Side-chain choices in a nanobody against a CRM domain-containing protein

The target is a CRM domain-containing protein, and the sequence used here may be one domain of it.

Target sequence: MIQLSSKERAFLRKLAHNLEPIVRIGKDGIDENVLKSIAEVVKKRELIKVKILQNSSVEIDREMADEIARDTKSVFVDRIGKILIFFKPKTTKDAKITPEFNEFRKSRKNKR

The binder is a nanobody, with residues numbered by their position in the chain as shown.

Starting nanobody: EVQLVESGGGLVQAGGSLRLSCVASGIIKRDDVMAWYRQPPGNERDWVATIINDVTNYADSVKGRFTVSRDNAKNTLYLQMNSLEPEDTATYYCWDDDRNIWGQGTLVTVSS

Predicted starting complex, target first:
Amino acid sequence: MIQLSSKERAFLRKLAHNLEPIVRIGKDGIDENVLKSIAEVVKKRELIKVKILQNSSVEIDREMADEIARDTKSVFVDRIGKILIFFKPKTTKDAKITPEFNEFRKSRKNKR
Amino acid sequence: EVQLVESGGGLVQAGGSLRLSCVASGIIKRDDVMAWYRQPPGNERDWVATIINDVTNYADSVKGRFTVSRDNAKNTLYLQMNSLEPEDTATYYCWDDDRNIWGQGTLVTVSS
Repeated sequence: MIQLSSKERAFLRKLAHNLEPIVRIGKDGIDENVLKSIAEVVKKRELIKVKILQNSSVEIDREMADEIARDTKSVFVDRIGKILIFFKPKTTKDAKITPEFNEFRKSRKNKR
Repeated sequence: EVQLVESGGGLVQAGGSLRLSCVASGIIKRDDVMAWYRQPPGNERDWVATIINDVTNYADSVKGRFTVSRDNAKNTLYLQMNSLEPEDTATYYCWDDDRNIWGQGTLVTVSS
């Protein structure tokens, strides 16, 4: 599990800006299928939005968001209203988000 | 270019069943994220169901009555709709998240 700095979270939030939510949490809350969906989609997409629907009574604080991330082998990036953002680095050649994130992270470490 | 074409809509009495099909003109992979949406007359398009790697997730209003499935050999996504209610009346759309494309829709009318 990687840890994200405030600047890395802001970078990922910027990349997520135009993404549509792809997993939704309804009145049944976070069940096995929701967790499996998040895990499968974040593995493929690297960066995803999850929407908490209006009819959901689930309150998702930082601790619960971090638990979802652990259960889906991803990292919680941020919450914007009813939208949760998750990130999972992808090491395959078809990765689109992870290379940009790694480049951003490397430029900060090199103190250039 | 891949196109999506929905079919199977029609007029059905409450309590009845319909199976919708969404045929893609190209190859659909198991890890493609695909979904069904519906637009009731005079209303916004609502999410119905999503599938990735045979993991499914459903809107609260259809859970237990609708089943999404995929036949990758036929490049076809299905929506089996059981116990239909008048509130299920809508134009049903197939969506492919990977390609960000929609079908043209198929109308389902449920009469009481």

Every structure below is computed, and wherever this text speaks of an effect on binding, it means a calculated prediction and not a laboratory measurement.

Does the Asn53Arg variant enhance binding of the binder to the target? No, it is predicted to reduce binding, so the starting sequence remains the working design. Residue 53 lies in CDR2, where the binder's Asn53 hydrogen-bonds to the target's Glu40 and rests against it. The longer Arg53 has no reliable modelled position. Its positive charge ought to suit Glu40, so charge alone does not explain the result; the loss of a compact, well-placed polar group may.

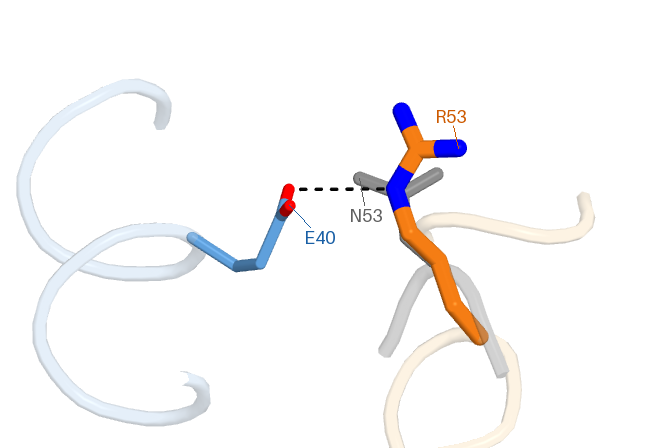
Close-up of Asn53Arg, with the old side chain in gray, the new one in orange and the target's Glu40 in blue. Dashes in these pictures mark polar contacts in a single prediction; the text follows the consensus of the predictions, so the two can differ.

Would the Asn53Val/Asp98Arg variant bind the target weaker than the working design, or stronger? Much weaker, by prediction, and neither substitution is kept. Val53 cannot replace the side-chain hydrogen bond to Glu40. In CDR3, the binder's Asp98 forms salt bridges with the target's Lys44 and Arg45, and Arg98 puts a positive charge where two already sit. Repulsion there is a likely contributor, but the trial does not separate the two changes, and neither new side chain is placed with confidence.

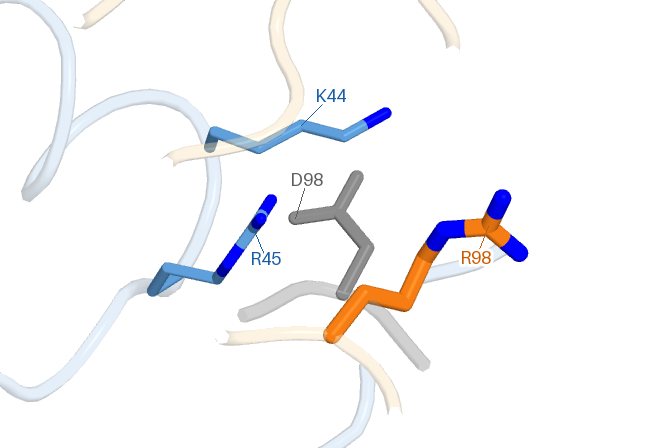
Close-up of Asp98Arg, with the target's Lys44 and Arg45 drawn.

Could I trouble you to assess whether Asp31Leu turns this binder into a better or a worse binder? A far worse binder, according to the prediction, and the working design is unchanged. Asp31, in CDR1, meets the target's Lys44 twice: through a hydrogen bond from its backbone and through a salt bridge from its side chain. Leu31 has no charge to offer Lys44, and its modelled position is uncertain. Losing that charge pairing probably accounts for much of the drop.

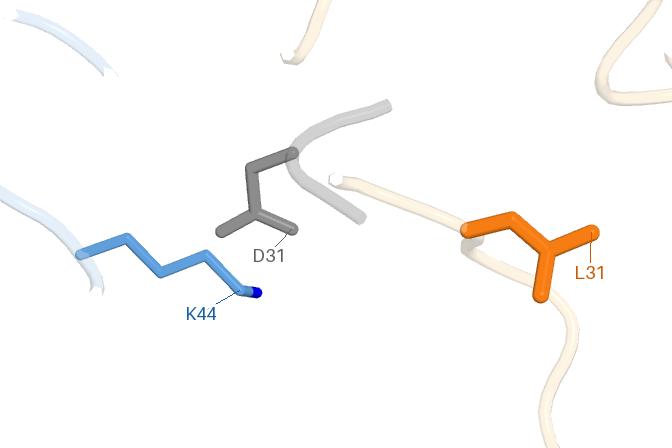
Close-up of Asp31Leu, the variant laid onto the earlier design's pose, with the target's Lys44 drawn.

Does the Asp98Trp variant enhance binding of the binder to the target? No, it is predicted to reduce binding greatly, and Asp98 stays. This CDR3 residue faces Lys44 and Arg45 of the target and forms salt bridges with both. Trp98 is large, aromatic and uncharged, and the model finds no dependable place for it. The likely reason for the fall is that bulk cannot stand in for a negative charge between two basic residues.

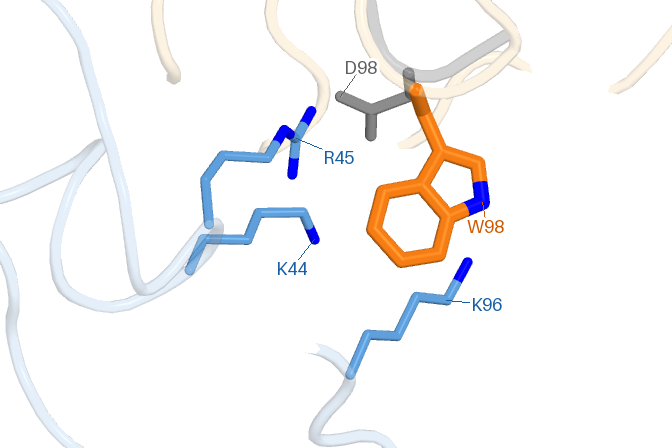
Close-up of Asp98Trp, with the target's Lys44, Arg45 and Lys96 drawn.

Would the Thr56Asp variant bind the target weaker than the working design, or stronger? Much weaker, in the model's estimate, so Thr56 is retained. Residue 56 is in CDR2, and its recorded contact is a hydrogen bond from the binder's own backbone to the target's Asn33. Every amino acid here has a backbone, but that does not guarantee the same contact, and Asp56 is not placed reliably. The added negative charge may disturb the local fit, though the contacts do not show how.

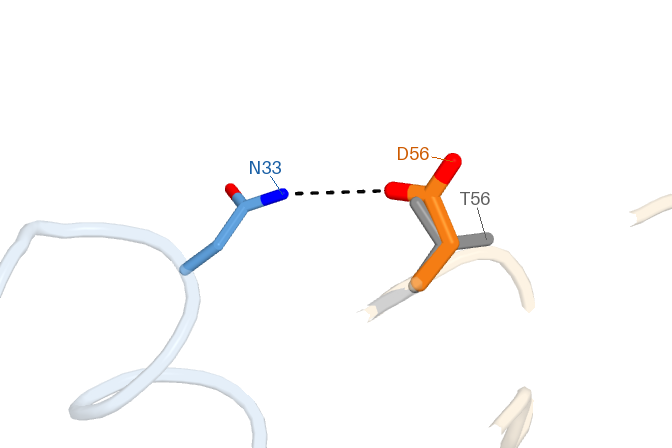
Close-up of Thr56Asp, with the target's Asn33 drawn.

Could I trouble you to assess whether Asp31Gly/Asp32Tyr turns this binder into a better or a worse binder? A worse binder, on the computed ranking, and both aspartates remain in the working design. These CDR1 neighbors each form a salt bridge with the target's Lys44, and Asp31 adds a backbone hydrogen bond to it. Gly31 has no side chain and Tyr32 has no negative charge, so both charge pairings go. That probably matters, but the share belonging to each substitution is unknown, and neither new residue has a trustworthy position.

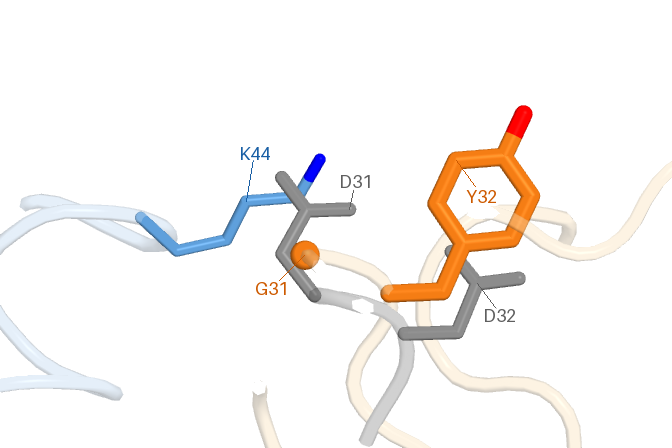
Close-up of Asp31Gly/Asp32Tyr, with the target's Lys44 drawn.

Does the Ile52Thr/Asn53Thr variant enhance binding of the binder to the target? No, it is predicted to reduce binding greatly, and neither threonine is carried forward. In CDR2, the binder's Ile52 lies against Glu40 and Val41 of the target, while Asn53 hydrogen-bonds to Glu40. Thr52 is smaller and more polar than isoleucine, which probably weakens the contact with Val41. Thr53 could still form hydrogen bonds in principle, but neither threonine is confidently positioned, and their effects cannot be told apart.

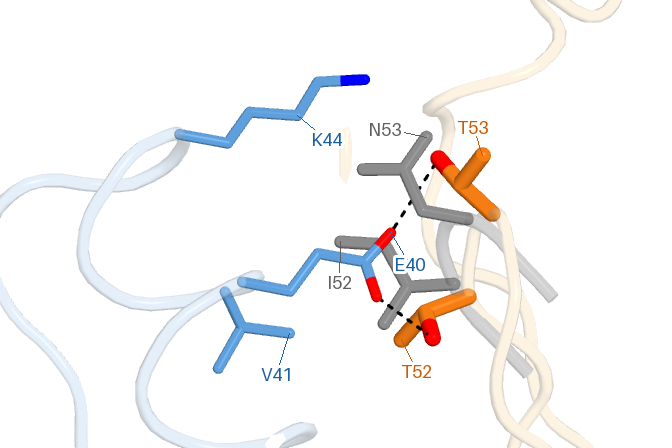
Close-up of Ile52Thr/Asn53Thr, with the target's Glu40, Val41 and Lys44 drawn.

Would the Asp98Tyr variant bind the target weaker than the working design, or stronger? Much weaker, by the computed ranking, so the CDR3 aspartate stays in place. Asp98 supplies the negative charge that pairs with the target's Lys44 and Arg45. Tyr98 is polar at its tip and could form a hydrogen bond, but it normally carries no charge, and its modelled position is unsettled. The missing charge is again the simplest likely explanation.

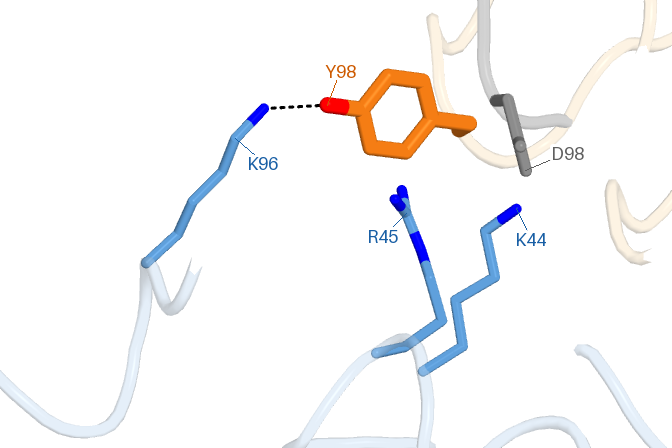
Close-up of Asp98Tyr, with the target's Lys44, Arg45 and Lys96 drawn.

Could I trouble you to assess whether Val33Thr turns this binder into a better or a worse binder? A worse binder, the prediction says, and Val33 remains. This CDR1 residue makes a nonpolar contact with the target's Ile22. Threonine is close to valine in size but swaps a methyl group for a hydroxyl, and the model gives Thr33 no firm position. With size nearly constant, the added polarity beside Ile22 is the probable cause.

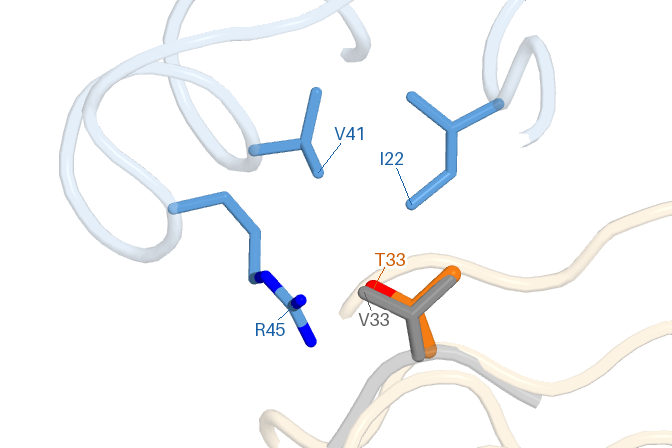
Close-up of Val33Thr, with the target's Ile22, Val41 and Arg45 drawn.

Does the Val33Leu/Thr56Ile variant enhance binding of the binder to the target? Yes, it is predicted to enhance binding, and both substitutions enter the working design. Leu33 keeps the contact with the target's Ile22 and adds one with Val41, while Ile56 keeps the backbone hydrogen bond to Asn33. Elsewhere, the binder's Asn57 gains a hydrogen bond to Asn33 and Trp95 touches Ile22, but the salt bridges from Asp32 to Lys44 and from Asp98 to Arg45 drop out of the model. The larger nonpolar surface at position 33 may help; the pair's gain cannot be assigned to either change alone.

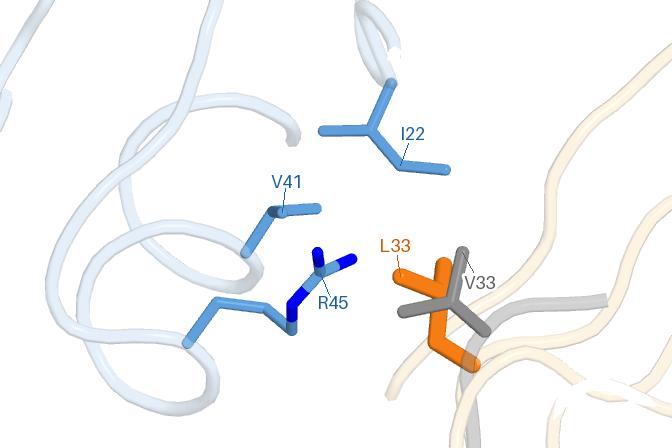
Close-up of Val33Leu, with the target's Ile22, Val41 and Arg45 drawn.

Would the Leu33Ile variant bind the target weaker than the working design, or stronger? Stronger, by prediction, and Ile33 is carried forward. Leu33 touches Ile22 and Val41 of the target; Ile33 keeps both and also reaches Lys44 and Arg45. The two side chains have the same number of carbons but branch differently, so shape is the likely source of the gain, not added bulk. As the only substitution made here, it can take the credit for the predicted improvement.

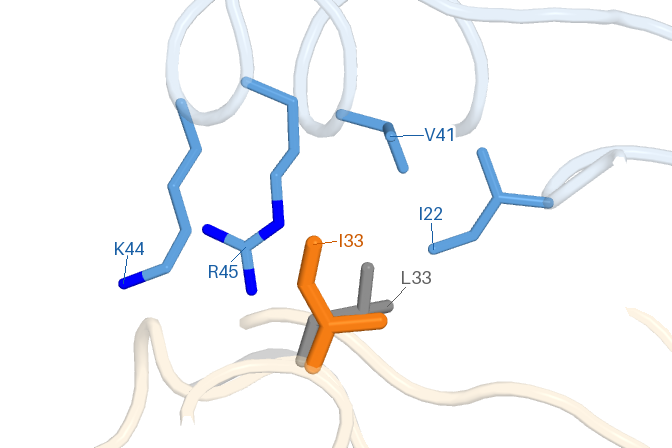
Close-up of Leu33Ile, with the target's Ile22, Val41, Lys44 and Arg45 drawn.

Could I trouble you to assess whether Ile52Val/Asn53Leu turns this binder into a better or a worse binder? A far worse binder, as modelled, and the working design keeps Ile52 and Asn53. In it, Ile52 now rests against the target's Glu40, Val41 and Lys44, and Asn53 hydrogen-bonds to Glu40. Val52 is shorter, and Leu53 cannot form a side-chain hydrogen bond. Either loss could contribute, but neither replacement has a dependable position, and the trial does not divide the blame.

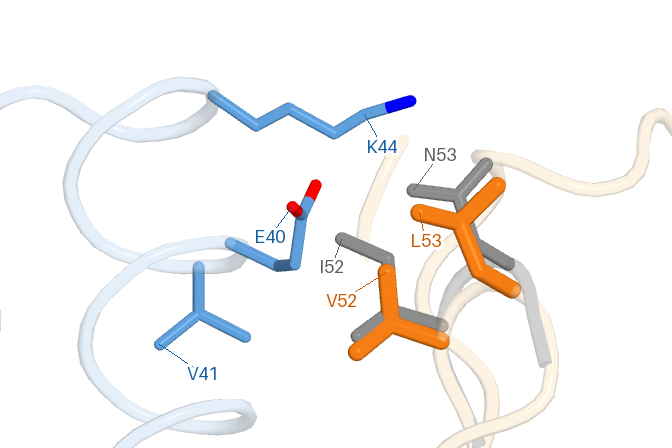
Close-up of Ile52Val/Asn53Leu, with the target's Glu40, Val41 and Lys44 drawn.

Does the Ile52Tyr/Asn53Arg variant enhance binding of the binder to the target? No, it is predicted to reduce binding, and both substitutions are dropped. Yet the contacts look sound: Tyr52 touches the same Glu40, Val41 and Lys44 of the target that Ile52 does, and Arg53 exchanges a hydrogen bond with Glu40 for a salt bridge. The listed contacts therefore do not explain the decline. It is a useful caution that a new salt bridge need not bring a predicted gain.

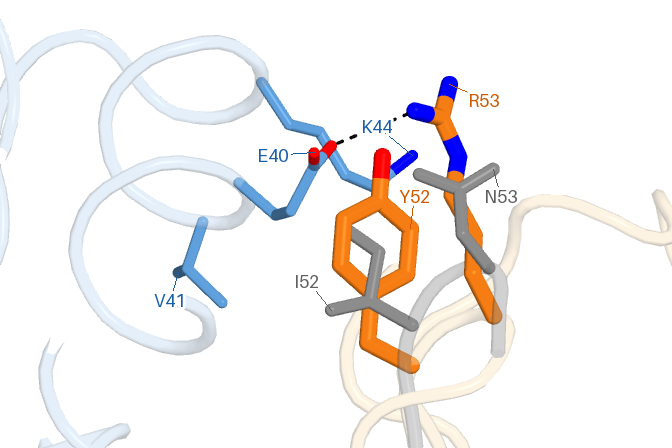
Close-up of Ile52Tyr/Asn53Arg, with the target's Glu40, Val41 and Lys44 drawn.

Would the Ile33Val/Asn53Arg variant bind the target weaker than the working design, or stronger? Much weaker, the computation suggests, so Ile33 and Asn53 are kept. Shortening residue 33 leaves Val33 touching only Ile22 of the target, without the contacts to Val41, Lys44 and Arg45. Arg53 has only a marginal contact with Glu40, and the backbone hydrogen bond from the binder's Ile56 to Asn33 disappears. The smaller nonpolar surface at position 33 is a plausible factor, though the two substitutions remain entangled.

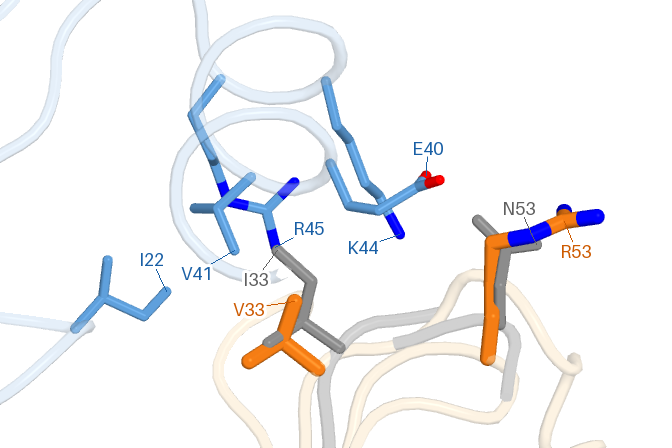
Close-up of Ile33Val/Asn53Arg, with the target's Ile22, Glu40, Val41, Lys44 and Arg45 drawn.

Could I trouble you to assess whether Asn57Tyr turns this binder into a better or a worse binder? A far worse binder, by prediction, and Asn57 stays. At this CDR2 position, asparagine touches the target's Asn33 and hydrogen-bonds to Ser37. Tyr57 instead rests against Val23 and Ser37, with no hydrogen bond of its own in the model, and Ile56 loses its backbone hydrogen bond to Asn33. The large aromatic ring probably fits poorly where a compact polar side chain sat.

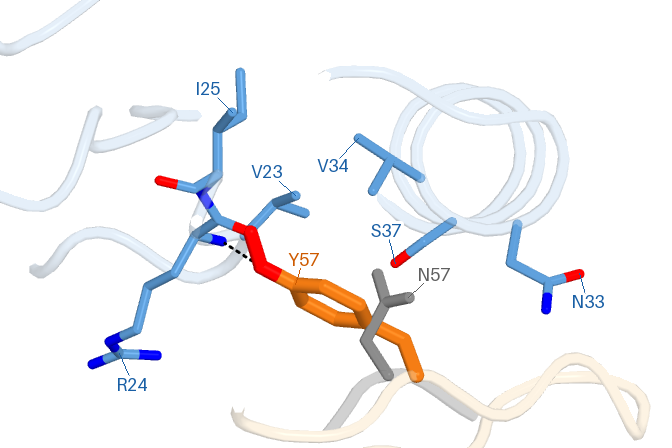
Close-up of Asn57Tyr, with the target's Val23, Arg24, Ile25, Asn33, Val34 and Ser37 drawn.

Does the Val55Ala variant enhance binding of the binder to the target? Yes, it is predicted to enhance binding greatly, and Ala55 joins the working design. The smaller CDR2 side chain still touches the target's Lys36 and Ser37. Around it, Asn57 trades its hydrogen bond with Ser37 for one to the backbone of Arg24, Ile56 loses its backbone hydrogen bond to Asn33, and the binder's Asp60 is no longer close to the like-charged Asp28. Less bulk at position 55 may allow a better overall fit, but the mixed contact changes do not fully account for so large a gain.

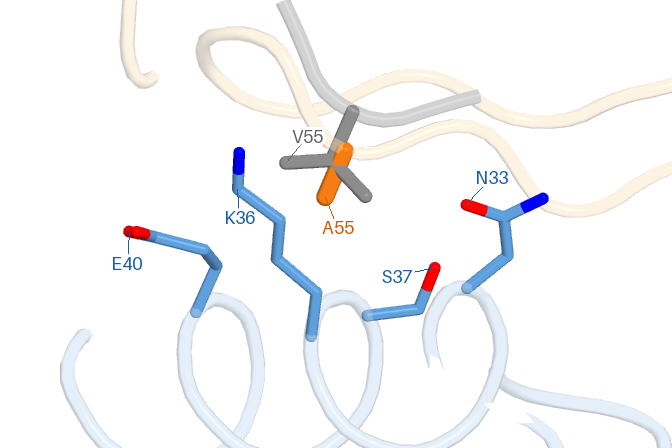
Close-up of Val55Ala, with the target's Asn33, Lys36, Ser37 and Glu40 drawn.

Would the Asn57Gln/Asn100Lys variant bind the target weaker than the working design, or stronger? Stronger, on the predicted ranking, and both substitutions are carried forward. In CDR2, Gln57 keeps the side-chain hydrogen bond to the backbone of the target's Arg24 and also touches Ser37, plausibly because it is longer with the same polar group. In CDR3, Asn100 has no steady contact, while Lys100 comes near the like-charged Arg45, which is not an obvious benefit. The binder's Tyr37 gains a hydrogen bond to Arg24 and Asp97 a backbone one to Arg45, though Asp60 is again close to Asp28. The credit belongs to the pair.

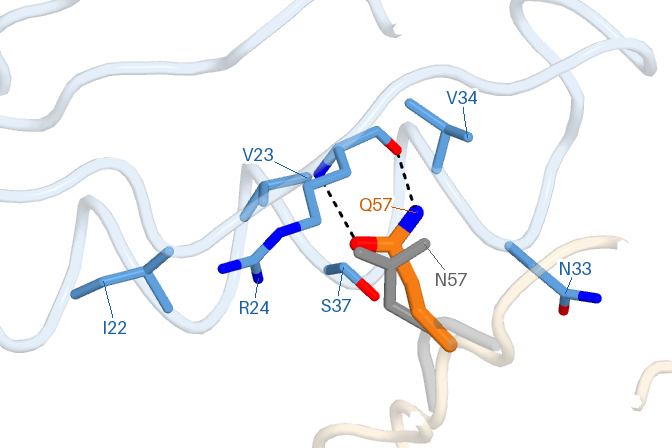
Close-up of Asn57Gln, with the target's Ile22, Val23, Arg24, Asn33, Val34 and Ser37 drawn.

Could I trouble you to assess whether Ala55Asp/Gln57Val turns this binder into a better or a worse binder? A far worse binder, according to the model, and the working design keeps Ala55 and Gln57. Val57 cannot form the side-chain hydrogen bond that Gln57 makes to the backbone of Arg24, a likely part of the loss. Asp55 might be expected to attract the target's Lys36, but no such contact is reliably modelled. Neither residue settles into a confident position, and their effects are not separated.

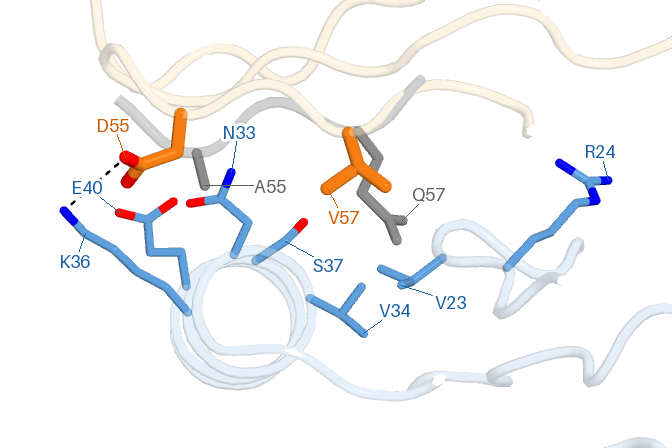
Close-up of Ala55Asp/Gln57Val, with the target's Val23, Arg24, Asn33, Val34, Lys36, Ser37 and Glu40 drawn.

Does the Ile33Val/Asn53Asp variant enhance binding of the binder to the target? No, it is predicted to reduce binding greatly, and neither substitution is adopted. Val33 keeps only Ile22 of the three target residues that Ile33 touches, losing Val41 and Arg45. Asp53 replaces a hydrogen bond to Glu40 with a negative charge beside that negative residue, so repulsion probably adds to the loss. The binder's Asp97 gains contact with Ile22 but gives up its backbone hydrogen bond to Arg45. How much each substitution costs is not resolved.

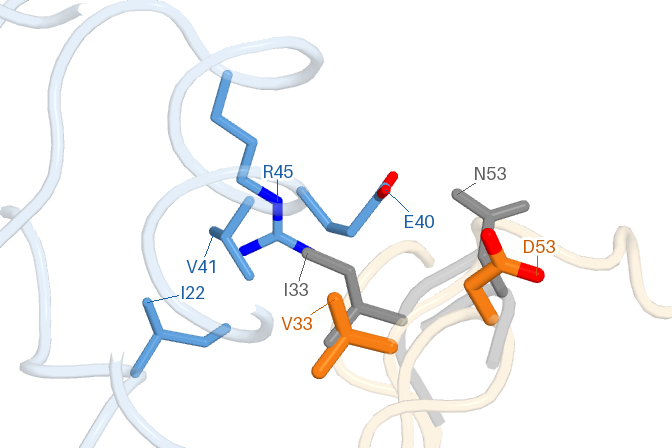
Close-up of Ile33Val/Asn53Asp, with the target's Ile22, Glu40, Val41 and Arg45 drawn.

The best design overall is therefore the one carrying Ile33, Ala55, Ile56, Gln57 and Lys100, predicted to bind far better than the starting nanobody.

Best design: EVQLVESGGGLVQAGGSLRLSCVASGIIKRDDIMAWYRQPPGNERDWVATIINDAIQYADSVKGRFTVSRDNAKNTLYLQMNSLEPEDTATYYCWDDDRKIWGQGTLVTVSS

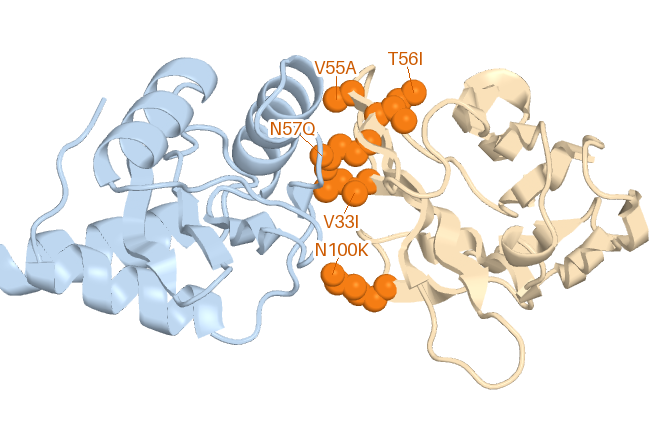
The whole complex of the best design, target in pale blue and binder in pale orange, with the side chains that differ from the start shown as orange spheres.

What does this target want from a binder? The predictions favor negative charge facing its basic patch at Lys44 and Arg45. Asp31, Asp32, Asp97 and Asp98 of the binder supply it. Asp98 has the clearest support: tryptophan and tyrosine each fare far worse there alone, and arginine does so alongside another change. Leucine at position 31 is also far worse, whereas Asp32 was tested only together with Asp31, and Asp97 was never varied.

Beside Ile22 and Val41 of the target, position 33 favors a nonpolar, branched side chain large enough to touch both. Isoleucine is predicted to beat leucine directly; threonine looks too polar, and valine appears only in poor combinations once isoleucine is in place. Position 52 seems to prefer isoleucine, although every alternative there came with a change at position 53.

Next to Glu40, position 53 favors asparagine. Arginine alone is predicted to be worse despite its favorable charge, and the other replacements all fail in company, so their individual costs stay uncertain. Position 55, against Lys36 and Ser37, favors small alanine over valine. At position 57, a compact or flexible polar side chain that can hydrogen-bond near Arg24 or Ser37 looks best; tyrosine is far worse, while glutamine's benefit is tied to Lys100. At position 56, aspartate is to be avoided, and isoleucine is acceptable in a winning pair.

In short, the predictions favor keeping the acidic residues opposite Lys44 and Arg45, filling the nonpolar contact at Ile22 and Val41 without adding polarity, and keeping CDR2 small at 55 and polar at 53 and 57. They advise against judging a substitution by one attractive contact, since a salt bridge to Glu40 accompanies a predicted loss.